The binder, a nanobody, covers a loop-rich surface on a ricin-type beta-trefoil lectin protein from Actinomycetes, where histidines, leucines and a tryptophan lie among small and polar residues. All structures and binding effects described here are computed, and none has been measured.

Target sequence: MSRTRKRQMIRAAAVTGAALFTLAAGLTAPAHATPAAPGSFFTIRPDHARGSMCLDVAHASAAHGADVVQARCTPGNRNQHWTLVPLGGNLFEIRPRHAGNKCLDVANASRAHGADVIQGGRCTGGSNQAWFFRGSTETSRGQVVPSIGGLVEVRPSHARSMCLDVAHLSIAHGANVLQGRCWNGPNQLWRFTPAR

Starting nanobody sequence: QVQLVESGGGLAQAGGSLRLSCAASGRLSGIVIEAWFRQPPGKEREFVAAGNFKEGSPYYADSVKGRFTISRDNAKNTVYLQMNSLKPEDTAVYYCAAEASSYQARGSMFDYWGQGTQVTVSS

Predicted structure:
């Protein structure tokens, strides 16, 4: 790149408000004031995989007990799109778009580190299907939800010291998602990003 | 069984450097994550750095990014924490920890822990 072309682009960006906002947006973290509104759909992406992986119901299965995994984010995959359904008290069901009557579920309501996270065949209202968020959050209509693009822990209500967790910090497609003891690791920090 | 032994702790001045070592021995074939934690005086143990040595780049707590580097010498089964630009806030007991690939275990976040090494950073 020539000095003249580079400096013209930099000067134009530095001189124009729109270009400066564009450059400043490159230096700015995602907007924390934008809540992940209930009823909208999002991908849920673990931080350790740097945006490449999505919370996914394996094979787009509609079955009770279907595996929940980390999978390569693929545009249009409804089994990677999730919505929040309020239960009150800052608790939410997390429902997959491809099977909207199913819920993210800690198998057998286990309180153990290492327990599987699955697609529950019915949203029963049980505390193992009720989730709350800690971290980069906003208030939306009196409820605490993730900030779009911010990092949150996703915690089950029945075992509040546990976190939604990608096993072993794996960046592999198909890696298991489980309930893990919260340790502030990047495999337990999740970004909500608008789904198309 | 796996045993982890930290070394390299000590006293440093602000702006200085230290390198911690974590030597692993025993049945190592199943280890997939190696990590450093620290416990500052009067505070809870907190995450510092971790690596899945089969995959990807290491991960760092925001407070140490750009200053600390985790690395591994596979021949020596030793993990290092290179700590540069030390601050008084880095004063803590530093622990290495490891997670086995048979991770369906109940109860523990990491399967193996060292005894810890003291790092003290004076102004």
């Amino acid at each position: 790149m020539s000095r003249t072309r580079k400096r013209q682009m930099i000067r134009a960006a530095a001189v124009t408000g729109a270009a400066l906002f564009t450059l400043a947006a490159g230096l700015t973290a995602p907007a924390h004031a934008t809540p992940a509104a209930p009823g909208s759909f999002f991908t849920i992406r673990p931080d350790h995989a740097r945006g490449s992986m999505c919370l996914d119901v394996a094979h787009a299965s509609a079955a009770h007990g279907a595996d929940v995994v980390q999978a390569r984010c693929t545009p249009g995959n409804r089994n990677q799109h999730w919505t929040l359904v309020p239960l009150g008290g800052n608790l939410f069901e997390i429902r997959p778009r491809h099977a909207g009557n199913k819920c993210l579920d800690v198998a057998n309501a286990s309180r153990a580190h290492g327990a599987d996270v699955i697609q529950g065949g019915r949203c029963t209202g049980g505390s193992n299907q009720a989730w709350f968020f800690r971290g980069s959050t906003e208030t939306s209509r009196g409820q605490v939800v993730p900030s779009i693009g911010g990092l949150v822990e996703v915690r089950p209500s029945h075992a509040r010291s546990m976190c939604l967790d990608v096993a072993h910090l794996s960046i592999a497609h198909g890696a298991n998602v489980l309930q893990g003891r919260c340790w502030n690791g990047p495999n337990q920090l999740w970004r909500f990003t608008p789904a198309r | 069984q796996v045993q982890l032994v930290e070394s390299g702790g000590g006293l440093a001045q602000a702006g200085g450097s230290l390198r911690l070592s974590c030597a692993a021995s025993g049945r190592l074939s199943g280890i997939v994550i190696e990590a450093w934690f620290r416990q500052p005086p009067g505070k809870e143990r907190e995450f510092v750095a971790a690596g899945n040595f089969k995959e990807g780049s290491p991960y760092y707590a925001d407070s140490v990014k750009g200053r600390f580097t985790i690395s591994r010498d596979n021949a020596k089964n030793t993990v290092y924490l290179q700590m540069n630009s030390l601050k008084p806030e880095d004063t803590a007991v530093y622990y290495c920890a490891a997670e086995a690939s048979s991770y369906q275990a109940r109860g523990s976040m990491f399967d193996y822990w060292g005894q810890g090494t003291q790092v003290t950073v004076s102004s």

Residues are numbered sequentially along each chain, without an antibody numbering scheme. In the starting model, target H168 is surrounded by binder V32 and I33 from CDR1, N52 from CDR2, and E99, S101 and Y103 from CDR3. Target W183 lies against the binder's framework residues F37 and F47, along with A50, M109 and F110. Binder E55 hydrogen-bonds to target S170 and the backbone of I171, and binder Y59 reaches target H48, L169 and P186. Substitutions are always in the binder, and each mutant is compared with the parent sequence, the best design up to that point.

After I33->F, E99->Q and S101->Q, the predicted affinity for the target is lower. In the parent, I33 rests against target H168 and L169, while the E99 side chain and S101 backbone hydrogen-bond to H168. The mutant cannot be placed reliably on the target, so its contacts are unknown. Added bulk and a lost charge around one histidine are plausible causes, but the substitutions cannot be judged separately.

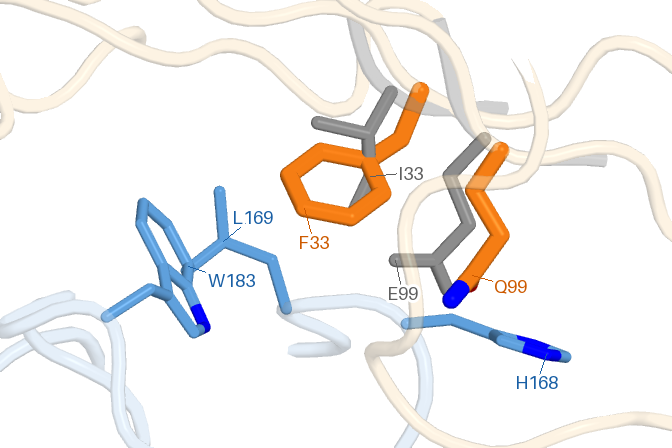
I33->F and E99->Q near target H168, L169 and W183, with old side chains in gray, new ones in orange and target residues in blue. Throughout, dashed lines are the polar contacts of just the one model drawn; only those that persist from model to model count as bonds in the text.

In simulations of the complex, the A100->L mutant is predicted to bind about as favorably as the parent sequence, which is retained. Alanine and leucine at this CDR3 position both only graze target H168. The extra hydrocarbon apparently finds nothing useful to cover.

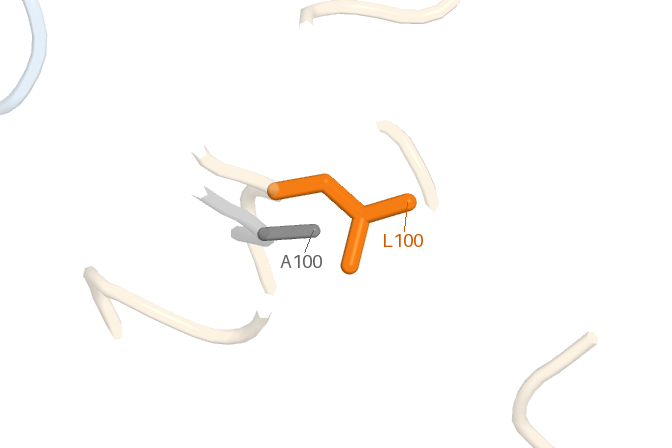
A100->L, with no target residue close enough to be drawn.

When introduced together, I33->S, G107->Q and F110->L severely impair predicted binding. The parent uses I33 against target H168 and L169 and F110 against target W183, while G107 just brushes target R181. No dependable model of the complex emerges. Serine gives up nonpolar surface and leucine gives up an aromatic ring, so the mutant may weaken two parts of the interface at once.

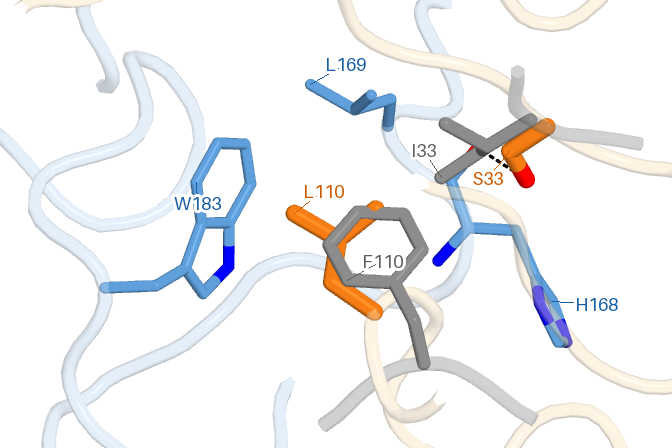
I33->S and F110->L beside target H168, L169 and W183.

With V32->I, Y59->L and A105->V, predicted binding goes down sharply. Parent V32 touches target H168, and A105 has no steady partner. Y59 does more, hydrogen-bonding to the backbone of target H48 and lying against H48, L169 and P186. Leucine can supply neither the hydroxyl nor the flat ring, which makes it a reasonable suspect, although the mutant's position is too uncertain to confirm this.

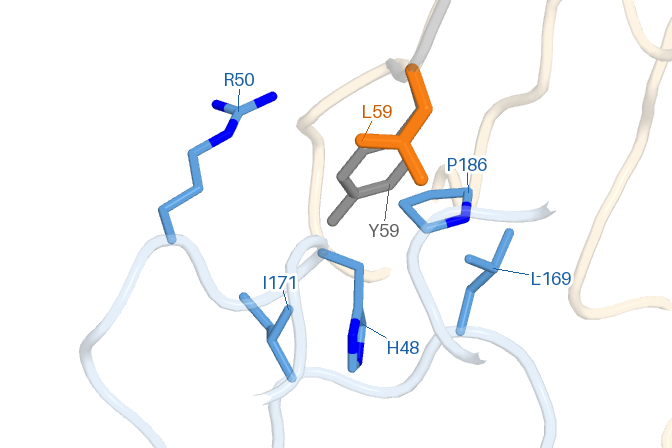
Y59->L, laid onto the earlier design's pose, with target H48, R50, L169, I171 and P186.

After A50->L alone, the computed affinity is far lower. The methyl group of this CDR2 alanine sits against target W183, which binder F37, F47 and F110 also contact. The leucine mutant finds no trustworthy binding arrangement. The likely explanation is crowding: leucine is chemically compatible with tryptophan, but it may occupy the space that the indole ring needs.

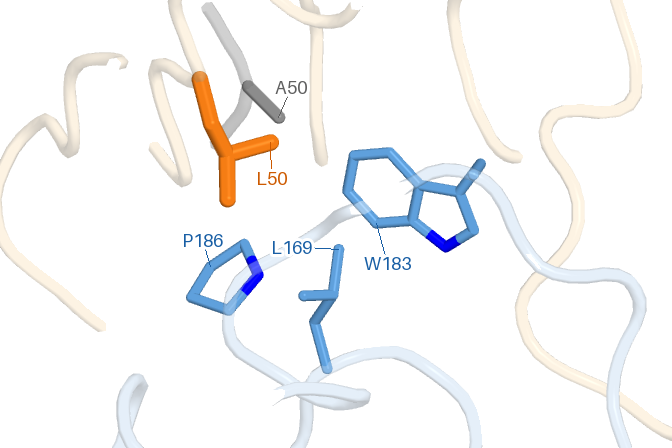
A50->L next to target L169, W183 and P186.

In the modelled complex, the M109->P mutant binds more favorably than the parent sequence. Proline at this CDR3 position lies against target R181 and W183, just as methionine does, so a change of partners does not explain the gain. Its ring may restrain the loop in a suitable shape while still offering a nonpolar surface. This mutant becomes the parent sequence.

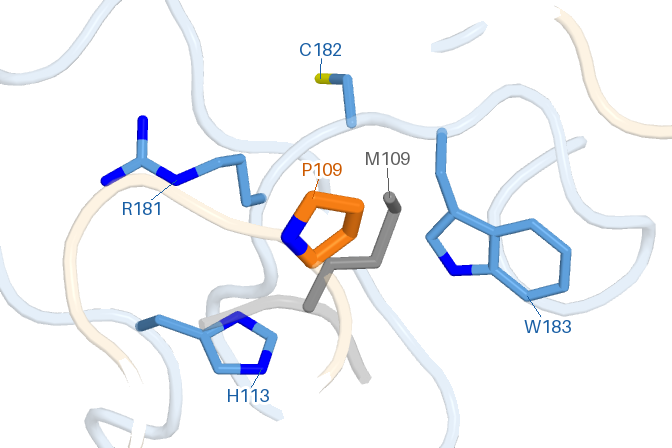
M109->P with target H113, R181, C182 and W183.

Introducing E99->Q, Y103->L and G107->W impairs predicted binding. Q99 loses the glutamate's hydrogen bond and scarcely reaches target H168. In the current parent, Y103 spans target H113, G114, H168 and L178 and hydrogen-bonds to H168, whereas leucine keeps only H113. W107, for all its size, skims target R181 as glycine does. The loosened hold on H168 probably accounts for the decline, though positions 99 and 103 both contribute to that loosening.

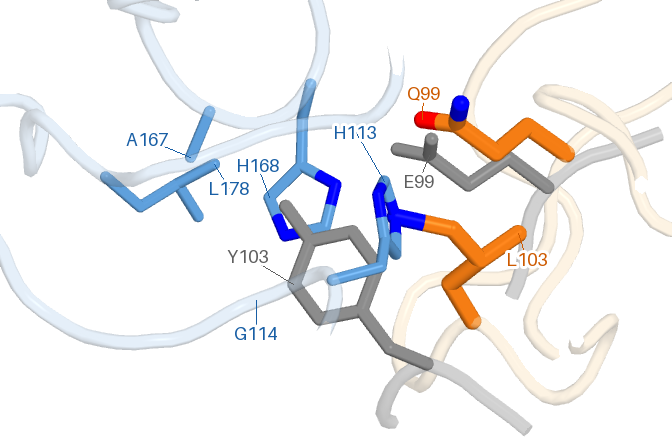
Y103->L and E99->Q among target H113, G114, A167, H168 and L178.

With Y103->R, computed binding drops steeply. Arginine forms a salt bridge with target D116 but gives up the tyrosine's contacts with target H113, G114, H168 and L178. Because this is a single substitution, the loss belongs to position 103. A broad aromatic ring seems to suit this patch much better than a flexible charged chain, even one that finds an opposite charge.

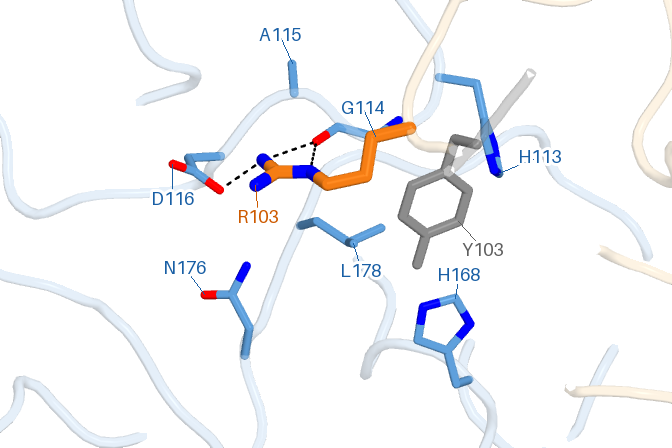
Y103->R with target H113, G114, D116, H168 and L178 among the residues drawn.

After I33->E, E55->Y and Y103->H, the predicted affinity is much lower, and the binder has no well-defined placement. Glutamate puts a charge where I33 meets target H168 and L169. Tyrosine replaces the CDR2 carboxylate at the hydrogen bonds to target S170 and the I171 backbone. Histidine offers a smaller, more polar ring to the patch that Y103 covers. Any of these could be responsible.

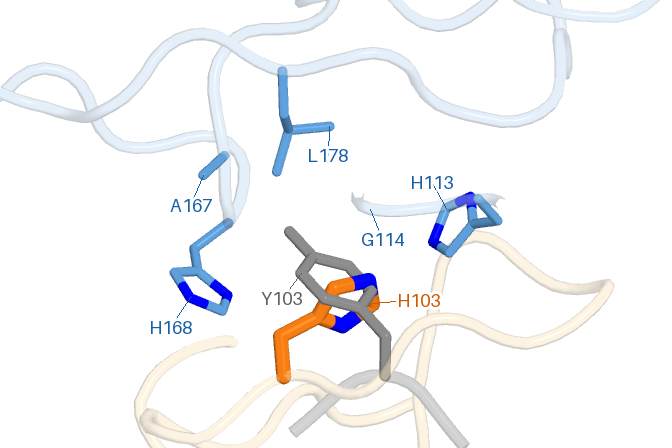
Y103->H near target H113, G114, A167, H168 and L178.

In simulations, the mutant carrying Y59->S, Y103->T and F110->Y is predicted to bind far less favorably than the parent sequence. Its contacts cannot be read with confidence. Serine and threonine keep a hydroxyl but are probably too short to replace the tyrosines, Y59 at target H48, L169 and P186, and Y103 between target H113 and H168. Position 110 also gains a polar group near target W183, with an effect that cannot be separated from the others.

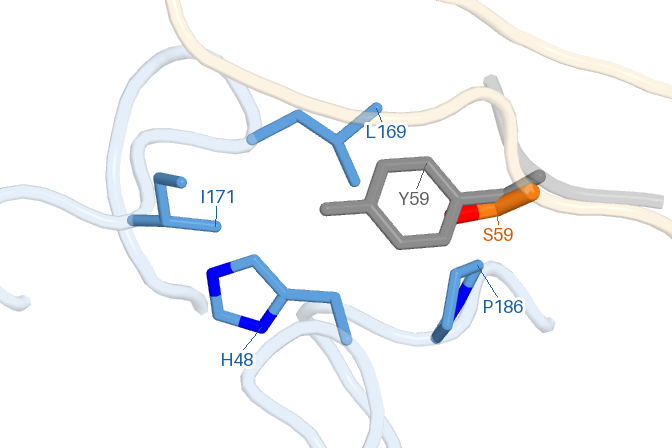
Y59->S facing target H48, L169, I171 and P186.

Introduced as a set, G30->S, Q104->T and G107->N improve predicted binding. Position 30 in CDR1 has no steady target contact before or after. In CDR3, T104 comes lightly against target H113, and N107 turns a marginal contact with target R181 into a backbone hydrogen bond. The unchanged binder R106 now leans on H113 and hydrogen-bonds to it. This suggests that the loop settles differently, though no single substitution can take the credit. All three pass into the parent sequence.

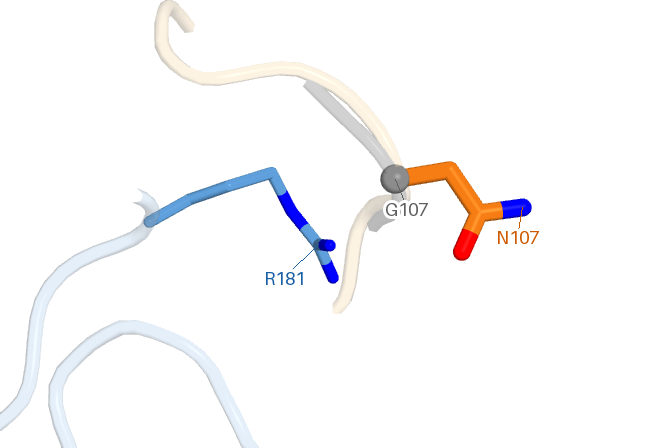
G107->N beside target R181.

With I33->V, S101->K and R106->P, predicted binding goes up. V33 keeps target H168 but loses L169, and K101 retains the backbone hydrogen bond to H168, which needs no particular side chain. P106 gives up the arginine's hold on target H113 and its backbone bond to R181. Instead, it rests on target A112 and forms a backbone-to-backbone hydrogen bond with H113. Proline may favor a loop shape suited to that pairing, but its contribution is not isolated. The three substitutions are carried forward together.

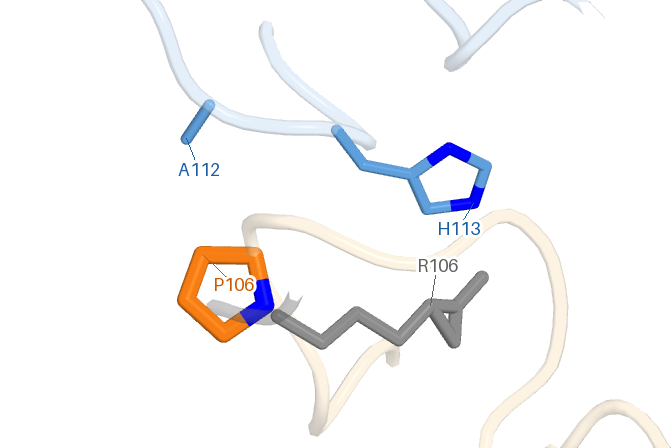
R106->P alongside target A112 and H113.

After S57->V, A100->L and S108->G, the computed affinity is about the same. V57 in CDR2 gains a glancing contact with target I171, L100 stays at the fringe of target H168, and G108, like serine, only brushes target H113 and R181. Binder N107 recovers a backbone hydrogen bond to R181 that the current parent lacks, while binder P106 loses contact with target A112. These small shifts may offset each other, and the parent sequence stands.

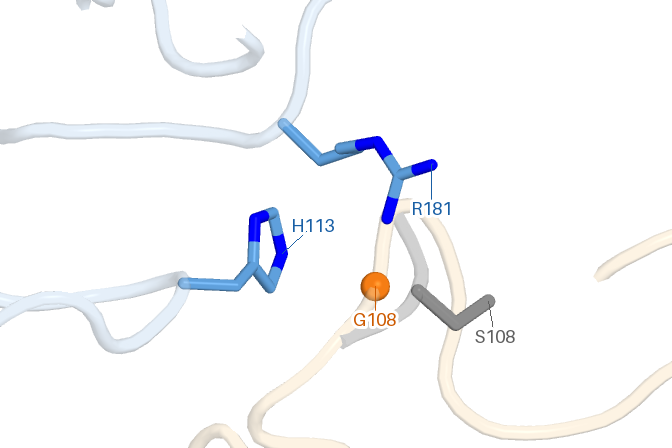
S108->G near target H113 and R181.

In the modelled complex, the E99->L mutant is predicted to bind less favorably than the parent sequence. Leucine still lies against target H168 but cannot hydrogen-bond to it. Binder A100 and Y103 pick up hydrogen bonds to H168 and binder V33 reaches target L169, yet binder P106 loses both its contact with target A112 and its bond to H113. The carboxylate therefore seems to matter for pairing with the histidine, and perhaps for positioning the rest of CDR3.

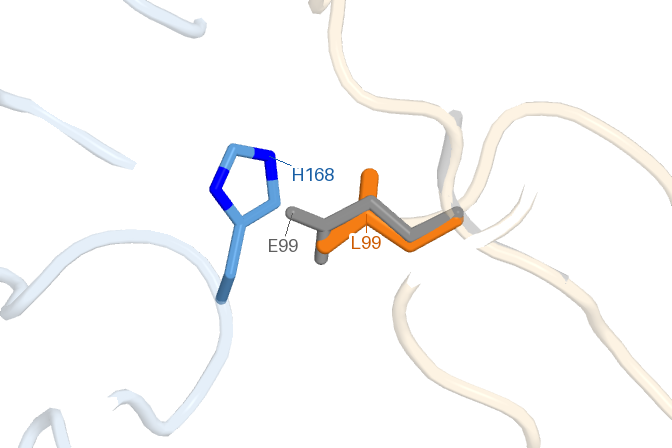
E99->L against target H168.

When introduced into this binder, S57->W has essentially no effect on predicted binding. Serine has no steady partner, whereas tryptophan lies against target R50 and I171. The added contact brings no clear benefit, possibly because this site is at the exposed rim of the interface. The parent sequence keeps its serine.

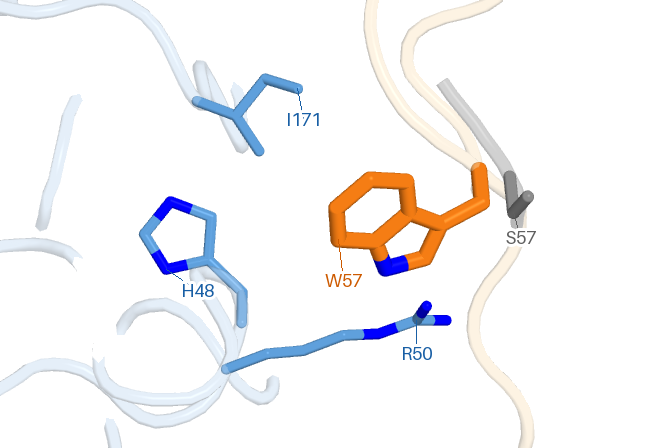
S57->W with target H48, R50 and I171.

With E99->V, Y103->F and P106->G, predicted binding falls a long way. V99 loses the hydrogen bond to target H168 and hardly meets it. F103 holds only target H113, letting go of G114, H168 and L178. G106 preserves the backbone bond with H113 but leaves target A112. The tyrosine hydroxyl may help to seat the ring, although the loss of E99 or a more flexible loop could equally displace it.

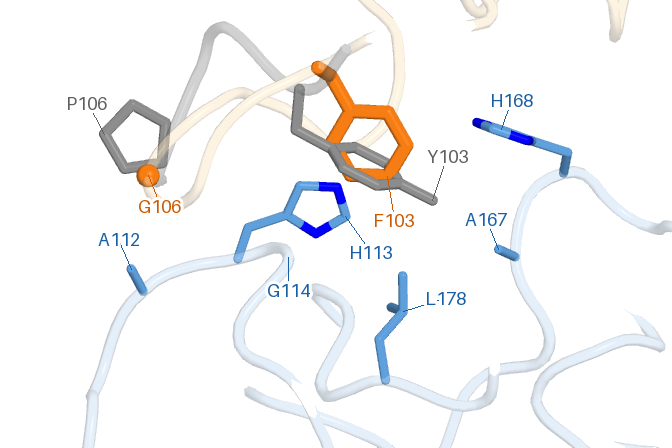
Y103->F and P106->G with target A112, H113, G114, A167, H168 and L178.

After V32->L, V33->D and P109->S, the predicted affinity is far lower, and the models give no reliable complex. Both parent valines touch target H168, and P109 lies against target R181 and W183. Leucine may crowd the histidine, aspartate brings a charge into a nonpolar contact, and serine removes the proline's rigidity and hydrocarbon surface. Their individual effects remain unresolved, and none is kept.

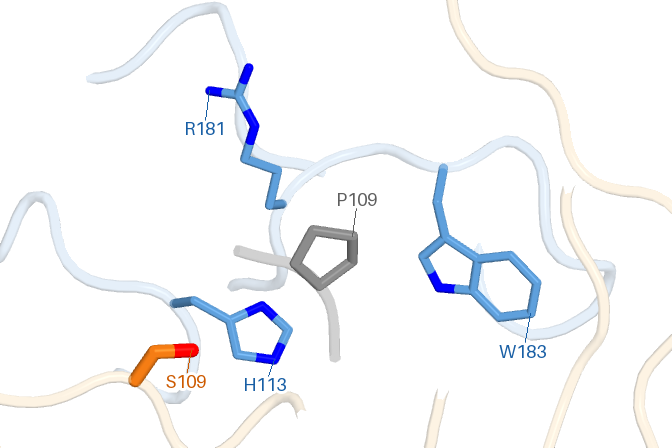
P109->S, laid onto the earlier design's pose, with target H113, R181 and W183.

The best design overall combines G30->S, I33->V, S101->K, Q104->T, R106->P, G107->N and M109->P. It is predicted to bind far better than the starting nanobody, and its interface is modelled with confidence.

Final sequence: QVQLVESGGGLAQAGGSLRLSCAASGRLSSIVVEAWFRQPPGKEREFVAAGNFKEGSPYYADSVKGRFTISRDNAKNTVYLQMNSLKPEDTAVYYCAAEAKSYTAPNSPFDYWGQGTQVTVSS

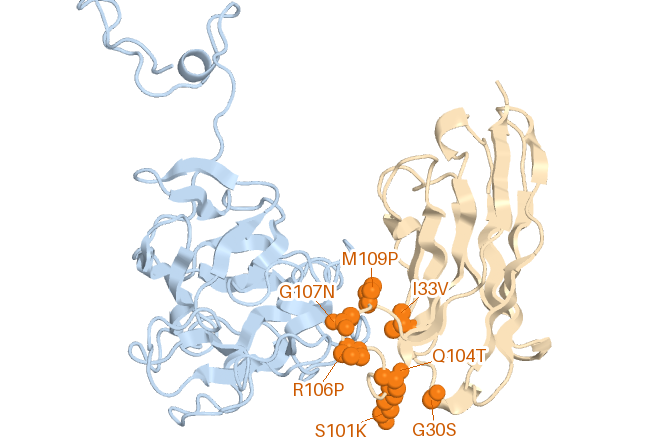
The whole final complex, with the target in pale blue, the binder in pale orange and side chains that differ from the start as orange spheres.

The predictions favor a binder that encloses target H168 and W183. Around H168, they favor compact nonpolar side chains at binder positions 32 and 33, glutamate at 99, and tyrosine at 103 reaching across to target H113, G114 and L178. Binder N52 and the backbone at 101 supply further hydrogen bonds. Around W183, they favor a small residue at binder position 50 and proline at 109, with the phenylalanines at 37, 47 and 110 retained. Proline at 106 appears to suit target A112 and H113, though it is only tested in combination.

In CDR2, the preferred design keeps E55 for hydrogen bonds to target S170 and I171, and Y59 for target H48, L169 and P186. Support for these and for F110 comes from contacts and combined mutants, while F37, F47 and N52 are never varied. The clearest things to avoid are leucine at 50, arginine at 103 and leucine at 99, each of which lowers predicted binding on its own. Polar or acidic residues at 33 appear only in poorly performing combinations. Extra bulk at 57 or 100 is tolerated without predicted gain, so the models point to preserving the contacts at H168 and W183 and refining the CDR3 stretch that faces target A112, H113 and R181.